The starting design was a 113-residue nanobody modelled against a SAM-dependent methyltransferase from Propionibacteriaceae. Its CDR1 loop lay along a target helix, with CDR2 and CDR3 reaching the neighbouring loops.

Target sequence: MSAQRAAAQCWQAIAAVLTGERPEPPARPDWRADSVADWLVSLGWDRQALGERRRHCQQERLVWPDRLPDDLASGLEFARYSALLAEVRRLLGVDGLPSAIHHGPRIIGPAEERLLREVPPHSVQS

Starting nanobody: QVQLVESGGGLVQPGRSLRLSCAASGYIIRLYAMAWYRQAPGKQRELVASITARGKTTYADSVKGRFTISRDNGKNTVYLQMNSLKPEDTAVYYCNVGLRDYWGQGTQVTVSS

A model of the two together, with the target as the first chain:
């Protein structure tokens, strides 16, 4: 019972920081990153949508992932949340740092996939 | 360089309608939940309506059935249609993006009898 509430809060916290939204988790949330990732995808937050949000935040120097809302932070199992969030981000291709740490000319140019502010594939709109 | 510009406020009689607009720049609103808040003098800012990136809406009980939030992603603009206005709706109205702590100038709505 409380284990189900703890998982539900964690799922909601992950959705909040990745999407800025508070969707209701499924009735029986678990602690599996692939379950959370599948849930976000079913809501329309797939790799492409989250990648667009990350790139947009990088370009506009906006913080992303978003700040965790205080009500979702209260009583949250932070170690489990942090581990789950990291794995969800990896599964959805949005792990690593946005371009928050810059080394001169690399702010705009491509370097590594995780440090590129522009999408490195030919799908970049510029 | 991010900017939210609210407009459409004014002085109206009770029972009339207004439509507020929020033009966003620096944000691609398709990627964000958007919301309208209001603040009357001496009161705390309160949520009026929200709309998710996928179009799900929520409303404060005091405005349900009278107000409608909508978005036009092509114009990067969010709207608040306010029908059957009451003096209690008098406030400065603000739009907000993704629950971030960033606010525009707001637009004044005054409903006077």
């Amino acid at each position: 019972m409380s284990a189900q509430r703890a998982a539900a809060q964690c799922w909601q916290a992950i959705a909040a920081v990745l999407t800025g939204e508070r969707p209701e988790p499924p009735a029986r949330p678990d602690w599996r990153a692939d379950s959370v990732a599948d849930w976000l995808v079913s809501l329309g937050w797939d790799r492409q949508a989250l990648g667009e949000r990350r790139r947009h935040c990088q370009q506009e120097r906006l913080v992303w992932p978003d700040r965790l809302p205080d009500d979702l932070a209260s009583g949250l199992e932070f170690a489990r949340y942090s581990a789950l969030l990291a794995e969800v981000r990896r599964l959805l291709g949005v792990d690593g740092l946005p371009s928050a740490i810059h080394h001169g000319p690399r702010i705009i140019g491509p370097a590594e996939e995780r440090l590129l502010r522009e999408v490195p594939p030919h799908s970049v709109q510029s | 360089q991010v900017q939210l510009v609210e407009s459409g406020g004014g002085l109206v009689q009770p029972g009339r309608s207004l439509r507020l607009s929020c033009a966003a720049s620096g944000y691609i609103i398709r990627l964000y939940a958007m919301a309208w808040y209001r603040q009357a003098p001496g009161k705390q800012r309160e949520l009026v309506a929200s709309i998710t990136a996928r179009g799900k809406t929520t409303y404060a009980d005091s405005v349900k059935g009278r107000f409608t939030i909508s978005r036009d992603n092509g114009k990067n603009t969010v709207y608040l249609q306010m029908n059957s206005l009451k003096p209690e709706d008098t406030a400065v109205y603000y739009c907000n993006v993704g629950l971030r702590d960033y606010w525009g100038q707001g637009t004044q709505v005054t409903v006077s009898s």

Residues are numbered sequentially along each chain, without an antibody numbering scheme. In CDR1, I28, L31 and Y32 gathered around target H56, which also formed hydrogen bonds with binder Y32 and the backbone of binder G26. Binder L31 and Y32 met target R53, binder R30 made a salt bridge with target E52, and binder V2 and Y27 rested on target L62. In CDR2, T52, A53 and R54 faced target E21, G44 and W45, with binder A33 also against E21. In CDR3, R100 paired with target D66 and hydrogen-bonded to the backbone of target V63, although it lay near the positive charge of target R53.

All structures described here, and every gain, loss or lack of change, were computed rather than measured. Each candidate was compared with the template, the best design up to that point.

## Candidate 1

R30->E in CDR1 gave a large predicted loss. The arginine had paired with target E52, and the glutamate variant could not be placed reliably. Reversing the charge probably turned an attraction into a repulsion.

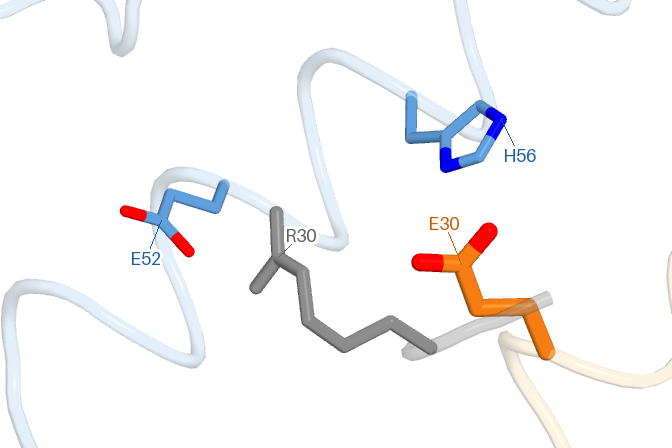
R30->E beside target E52 and H56, with the old side chain gray, the new one orange and target residues blue. In every panel, a dashed line is a polar contact in that particular model; the text goes by what most predictions agree on, which may be fewer bonds.

## Candidate 2

L99->F in CDR3 was predicted to improve binding and became the template. Leucine had only grazed target G20, whereas the nanobody now shifted and F99 made a main-chain hydrogen bond with the backbone of target I108. That bond did not involve the ring, so phenylalanine may have helped indirectly by repositioning the loop.

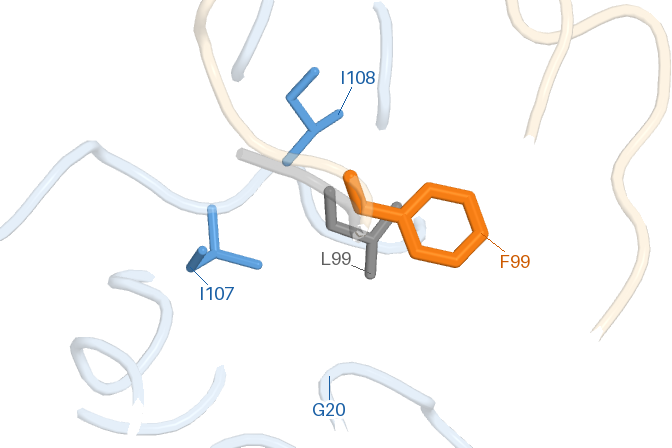
L99->F with target G20, I107 and I108, the old binder superimposed on the new pose.

## Candidate 3

G26->S + Y27->F + D101->E ranked far worse. In CDR3, D101 had held target R106 through a salt bridge, packing and a backbone hydrogen bond, but E101 found no stable partner. In the shifted pose, binder S26 only brushed target E60, while F27 extended its packing from target L62 to H56 and E60. Binder I28, Y32 and Y102 also gained contacts. Losing target R106 may have outweighed these additions, but no mutation was tested separately.

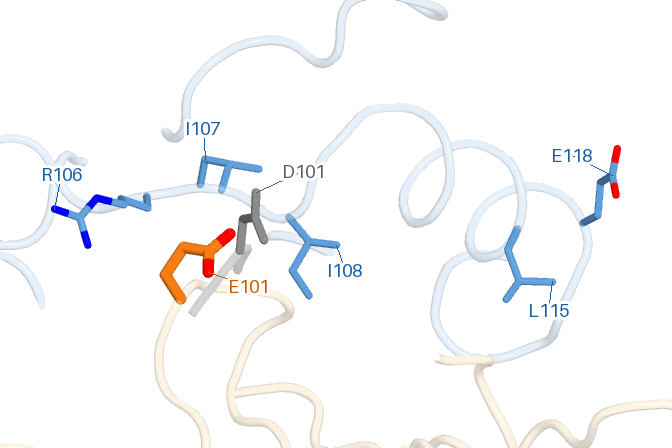
D101->E with target R106, I107, I108, L115 and E118.

## Candidate 4

L31->Y was predicted to impair binding severely. This CDR1 leucine had nestled against target E52, R53 and H56, with its backbone hydrogen-bonded to R53. Tyrosine left no dependable binding arrangement, perhaps because its larger ring was hard to accommodate against the helix.

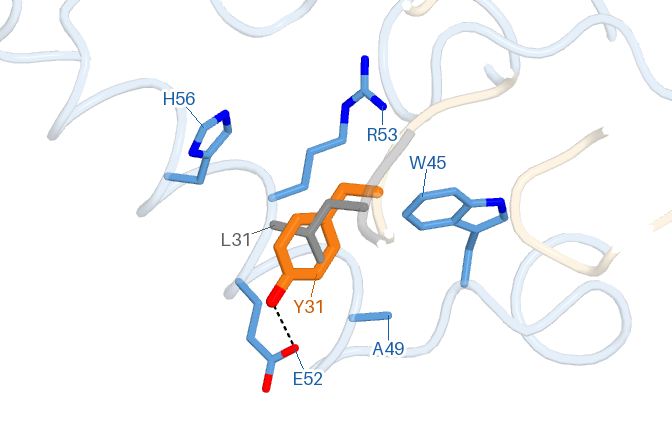
L31->Y among target W45, A49, E52, R53 and H56.

## Candidate 5

Y32->R, at the next CDR1 position, also ranked far worse. Tyrosine had lain against target R53 and H56 and hydrogen-bonded to the latter, while the variant's placement was uncertain. Removing the ring probably cost packing, and a positive charge beside target R53 may have added repulsion.

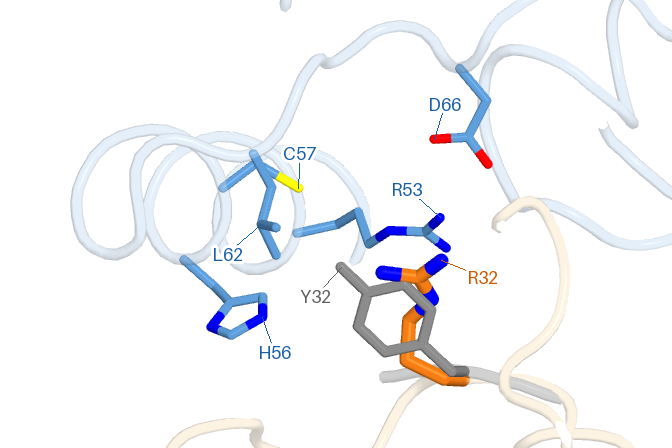
Y32->R superimposed on the earlier pose, with target R53, H56, C57, L62 and D66.

## Candidate 6

A large predicted loss followed Y27->L in CDR1. The tyrosine had rested on target L62, and no reliable complex emerged without it. Leucine is hydrophobic, but its smaller, branched shape apparently could not replace the flat ring.

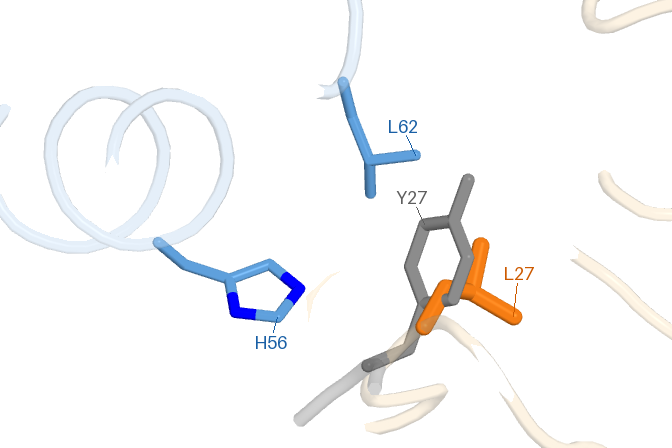
Y27->L near target H56 and L62.

## Candidate 7

T52->P in CDR2 was predicted to weaken binding. Both residues touched target E21, and binder R54 even gained packing against target W45, so the contacts did not explain the loss. Proline restricts the backbone and lacks an amide hydrogen, which may have strained the loop.

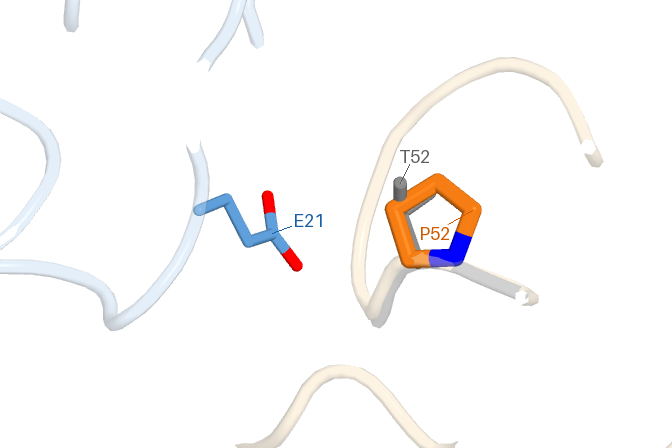
T52->P next to target E21.

## Candidate 8

With R54->Y in CDR2, the design ranked worse. Arginine had donated a hydrogen bond to the backbone of target G44, whereas tyrosine leaned on target E21 in an altered pose. A long, flexible donor seemed better suited to reaching the target's backbone carbonyls.

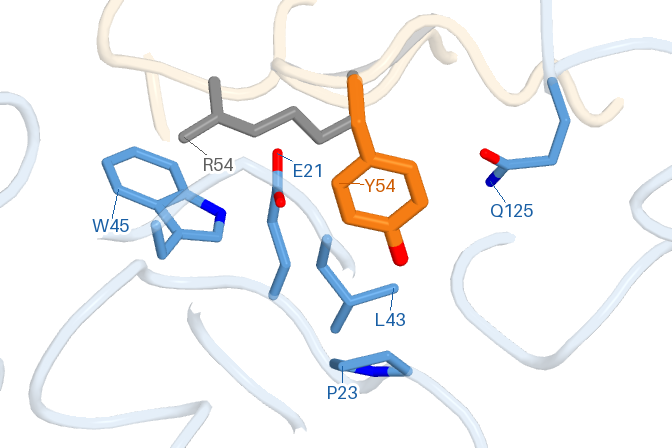
R54->Y with target E21, P23, L43, W45 and Q125, the old binder superimposed on the new pose.

## Candidate 9

Y32->N was predicted to weaken binding greatly. Where the CDR1 ring had covered target R53 and H56, asparagine gave no trustworthy placement. Both asparagine and the earlier arginine can form hydrogen bonds, so their losses suggested that aromatic packing mattered more here.

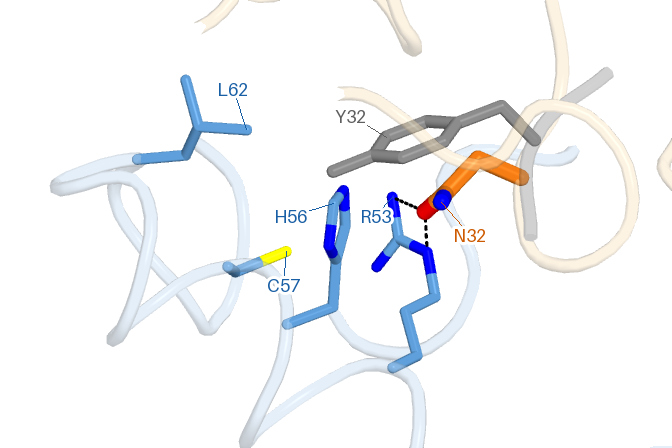
Y32->N with target R53, H56, C57 and L62.

## Candidate 10

I28->L in CDR1 was essentially neutral and was not retained. Leucine kept the packing against target H56 and added a backbone hydrogen bond to it, but the pose moved and binder Y32 lost its own bond to that histidine. The two changes may have cancelled.

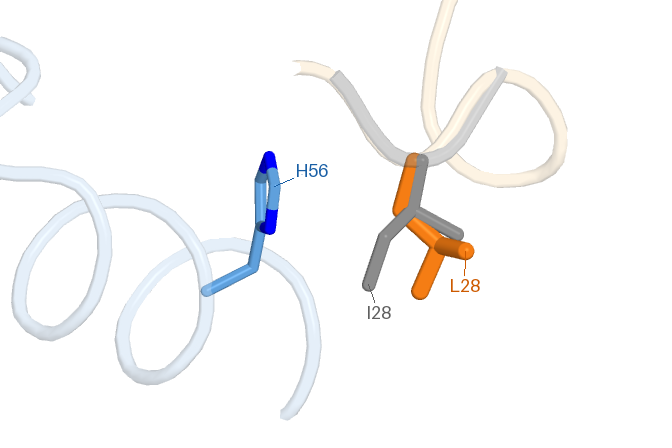
I28->L against target H56.

## Candidate 11

L31->F + A33->P + R54->G produced a large predicted loss. Binder L31 had met the target helix, A33 had touched target E21, and R54 had bonded to target G44. The variant had no well-defined placement. Added bulk, a constrained backbone and a missing donor were all plausible causes, but could not be separated.

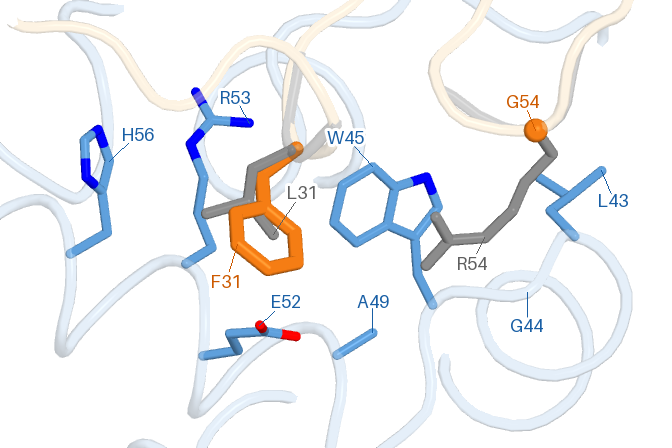
L31->F + R54->G superimposed on the earlier pose, with target L43, G44, W45, A49, E52, R53 and H56.

## Candidate 12

Y32->F gave a predicted gain and joined F99 in the template. Removing the hydroxyl eliminated its hydrogen bond to target H56, but the ring stayed against target R53 and H56 and also reached C57. Binder I28 gained a backbone hydrogen bond to target H56. Together with the arginine and asparagine results, this suggested a site that favored an aromatic ring without a polar tip.

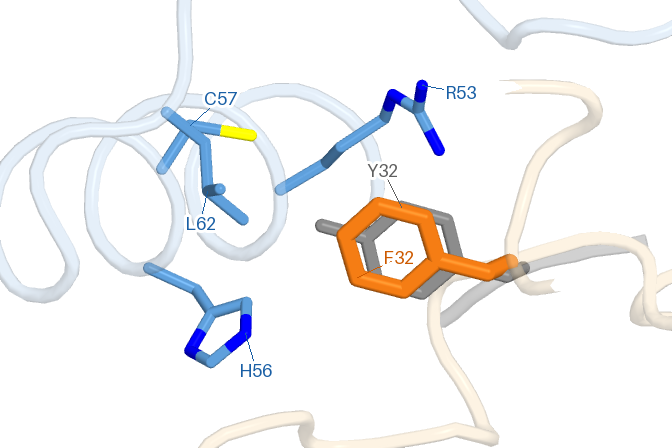
Y32->F with target R53, H56, C57 and L62.

## Candidate 13

L31->Y, now made on the F32 template, ranked worse. This time tyrosine kept leucine's contacts with target E52, R53 and H56, but the nanobody moved and its R30 lost the salt bridge to target E52. Although milder than before, the loss again suggested that a ring here disturbed the seating of CDR1.

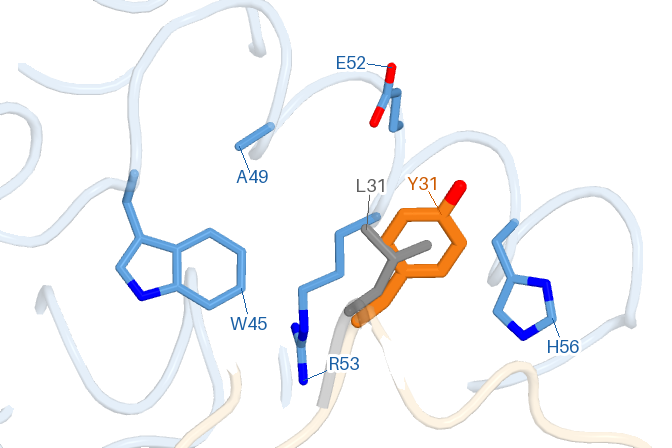
L31->Y beside target W45, A49, E52, R53 and H56.

## Candidate 14

I28->L + A33->L + A53->V was predicted to strengthen binding, and all three mutations entered the template. The pose shifted, but the partners stayed the same: binder L28 met target H56, L33 lay against target E21, and V53 kept the backbone hydrogen bond to E21 and the packing against target W45. Larger side chains may have filled space left by the alanines. I28->L alone had been neutral on an earlier template, but no single mutation could be credited.

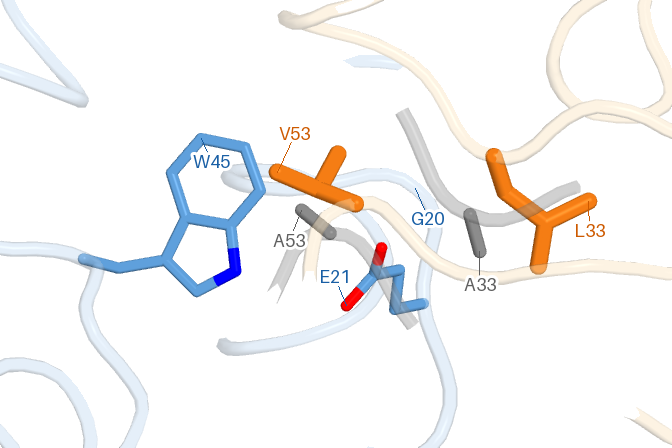
A53->V + A33->L with target G20, E21 and W45.

## Candidate 15

L28->M + R30->T + V53->I ranked far worse. The replaced residues had contacted target H56, E52 and E21/W45, respectively, and the variant could not be positioned with confidence. Threonine cannot form a salt bridge, which fitted the loss with R30->E, although the other mutations may also have contributed.

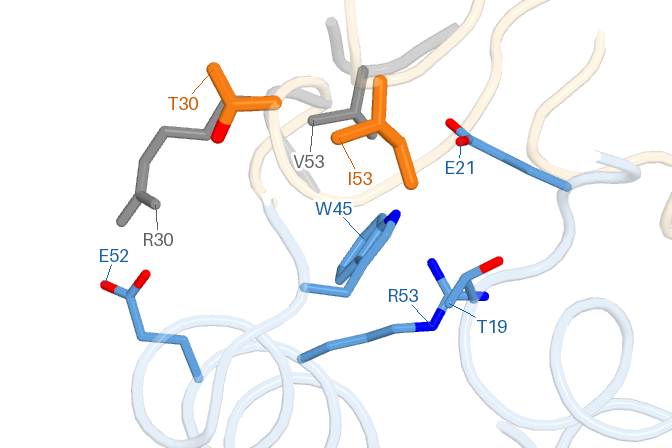
V53->I + R30->T superimposed on the earlier pose, with target T19, E21, W45, E52 and R53.

## Candidate 16

V53->L in CDR2 was predicted to impair binding sharply. Leucine preserved the backbone hydrogen bond to target E21 and the packing against target W45, so the contacts offered no explanation. The pose did move, possibly because the longer side chain exceeded the available room.

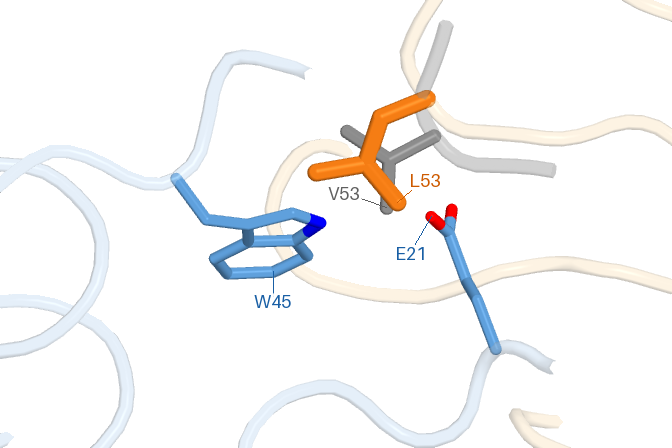
V53->L with target E21 and W45.

## Candidate 17

G26->R in CDR1 left the ranking about unchanged and was not kept. Glycine had only skimmed target H56, E60 and L62. In a shifted pose, arginine bonded through its backbone to target H56, hydrogen-bonded to the backbones of target E60 and R61, and lay against E60 and L62. The cost of ordering a flexible side chain may have offset these new contacts.

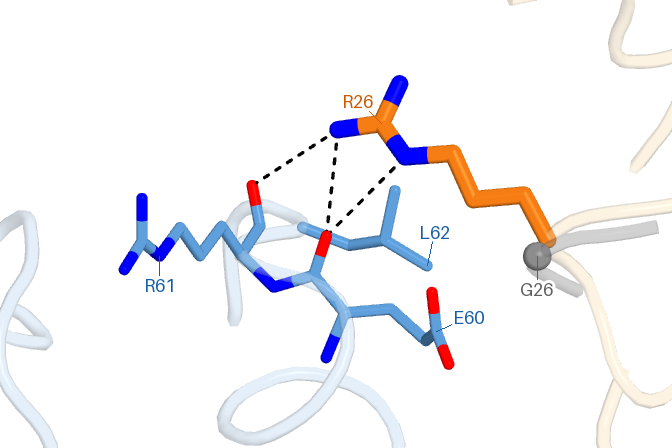
G26->R with target E60, R61 and L62.

## The resulting design

Candidate 14 was the best design overall. It carried I28->L + Y32->F + A33->L + A53->V + L99->F, ranked far better than the start, and had a confidently predicted interface.

Final nanobody: QVQLVESGGGLVQPGRSLRLSCAASGYLIRLFLMAWYRQAPGKQRELVASITVRGKTTYADSVKGRFTISRDNGKNTVYLQMNSLKPEDTAVYYCNVGFRDYWGQGTQVTVSS

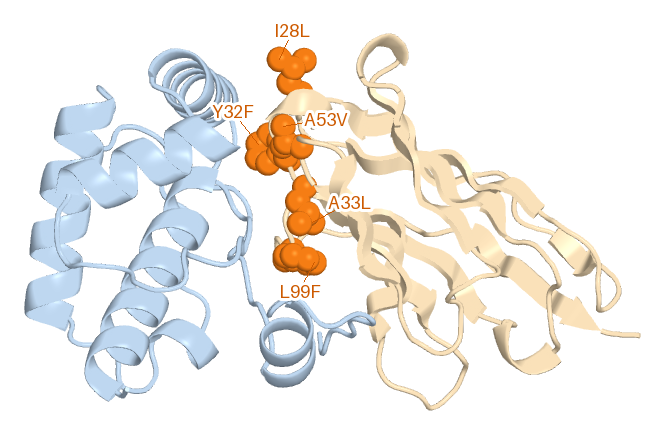
The final complex, with the target pale blue, the binder pale orange and side chains that differ from the start as orange spheres.

In this model, binder R54 lay against target L43 and bonded to its backbone, while framework residues Y37 and W103 met target V124. The earlier contacts of binder F99 and D101 with target I108 and R106 were no longer among the main interactions, leaving the lasting role of F99 unclear.

The predictions favored a binder whose CDR1 covered the target helix around R53 and H56. That meant phenylalanine at binder position 32, leucine at 31, leucine or isoleucine at 28, and arginine at 30 opposite target E52, with tyrosine at 27 against target L62. Around target E21 and W45, they favored moderate hydrophobic bulk, supplied by binder L33 and V53, alongside T52 and the hydrogen-bond donor R54. In CDR3, phenylalanine was preferred to leucine at 99, and R100 kept its salt bridge to target D66, though it was never varied. The predictions argued against reversing the charge at binder position 30, removing the rings at 27 or 32, placing tyrosine at 31 or 54, introducing proline at 52, or lengthening valine 53 to leucine.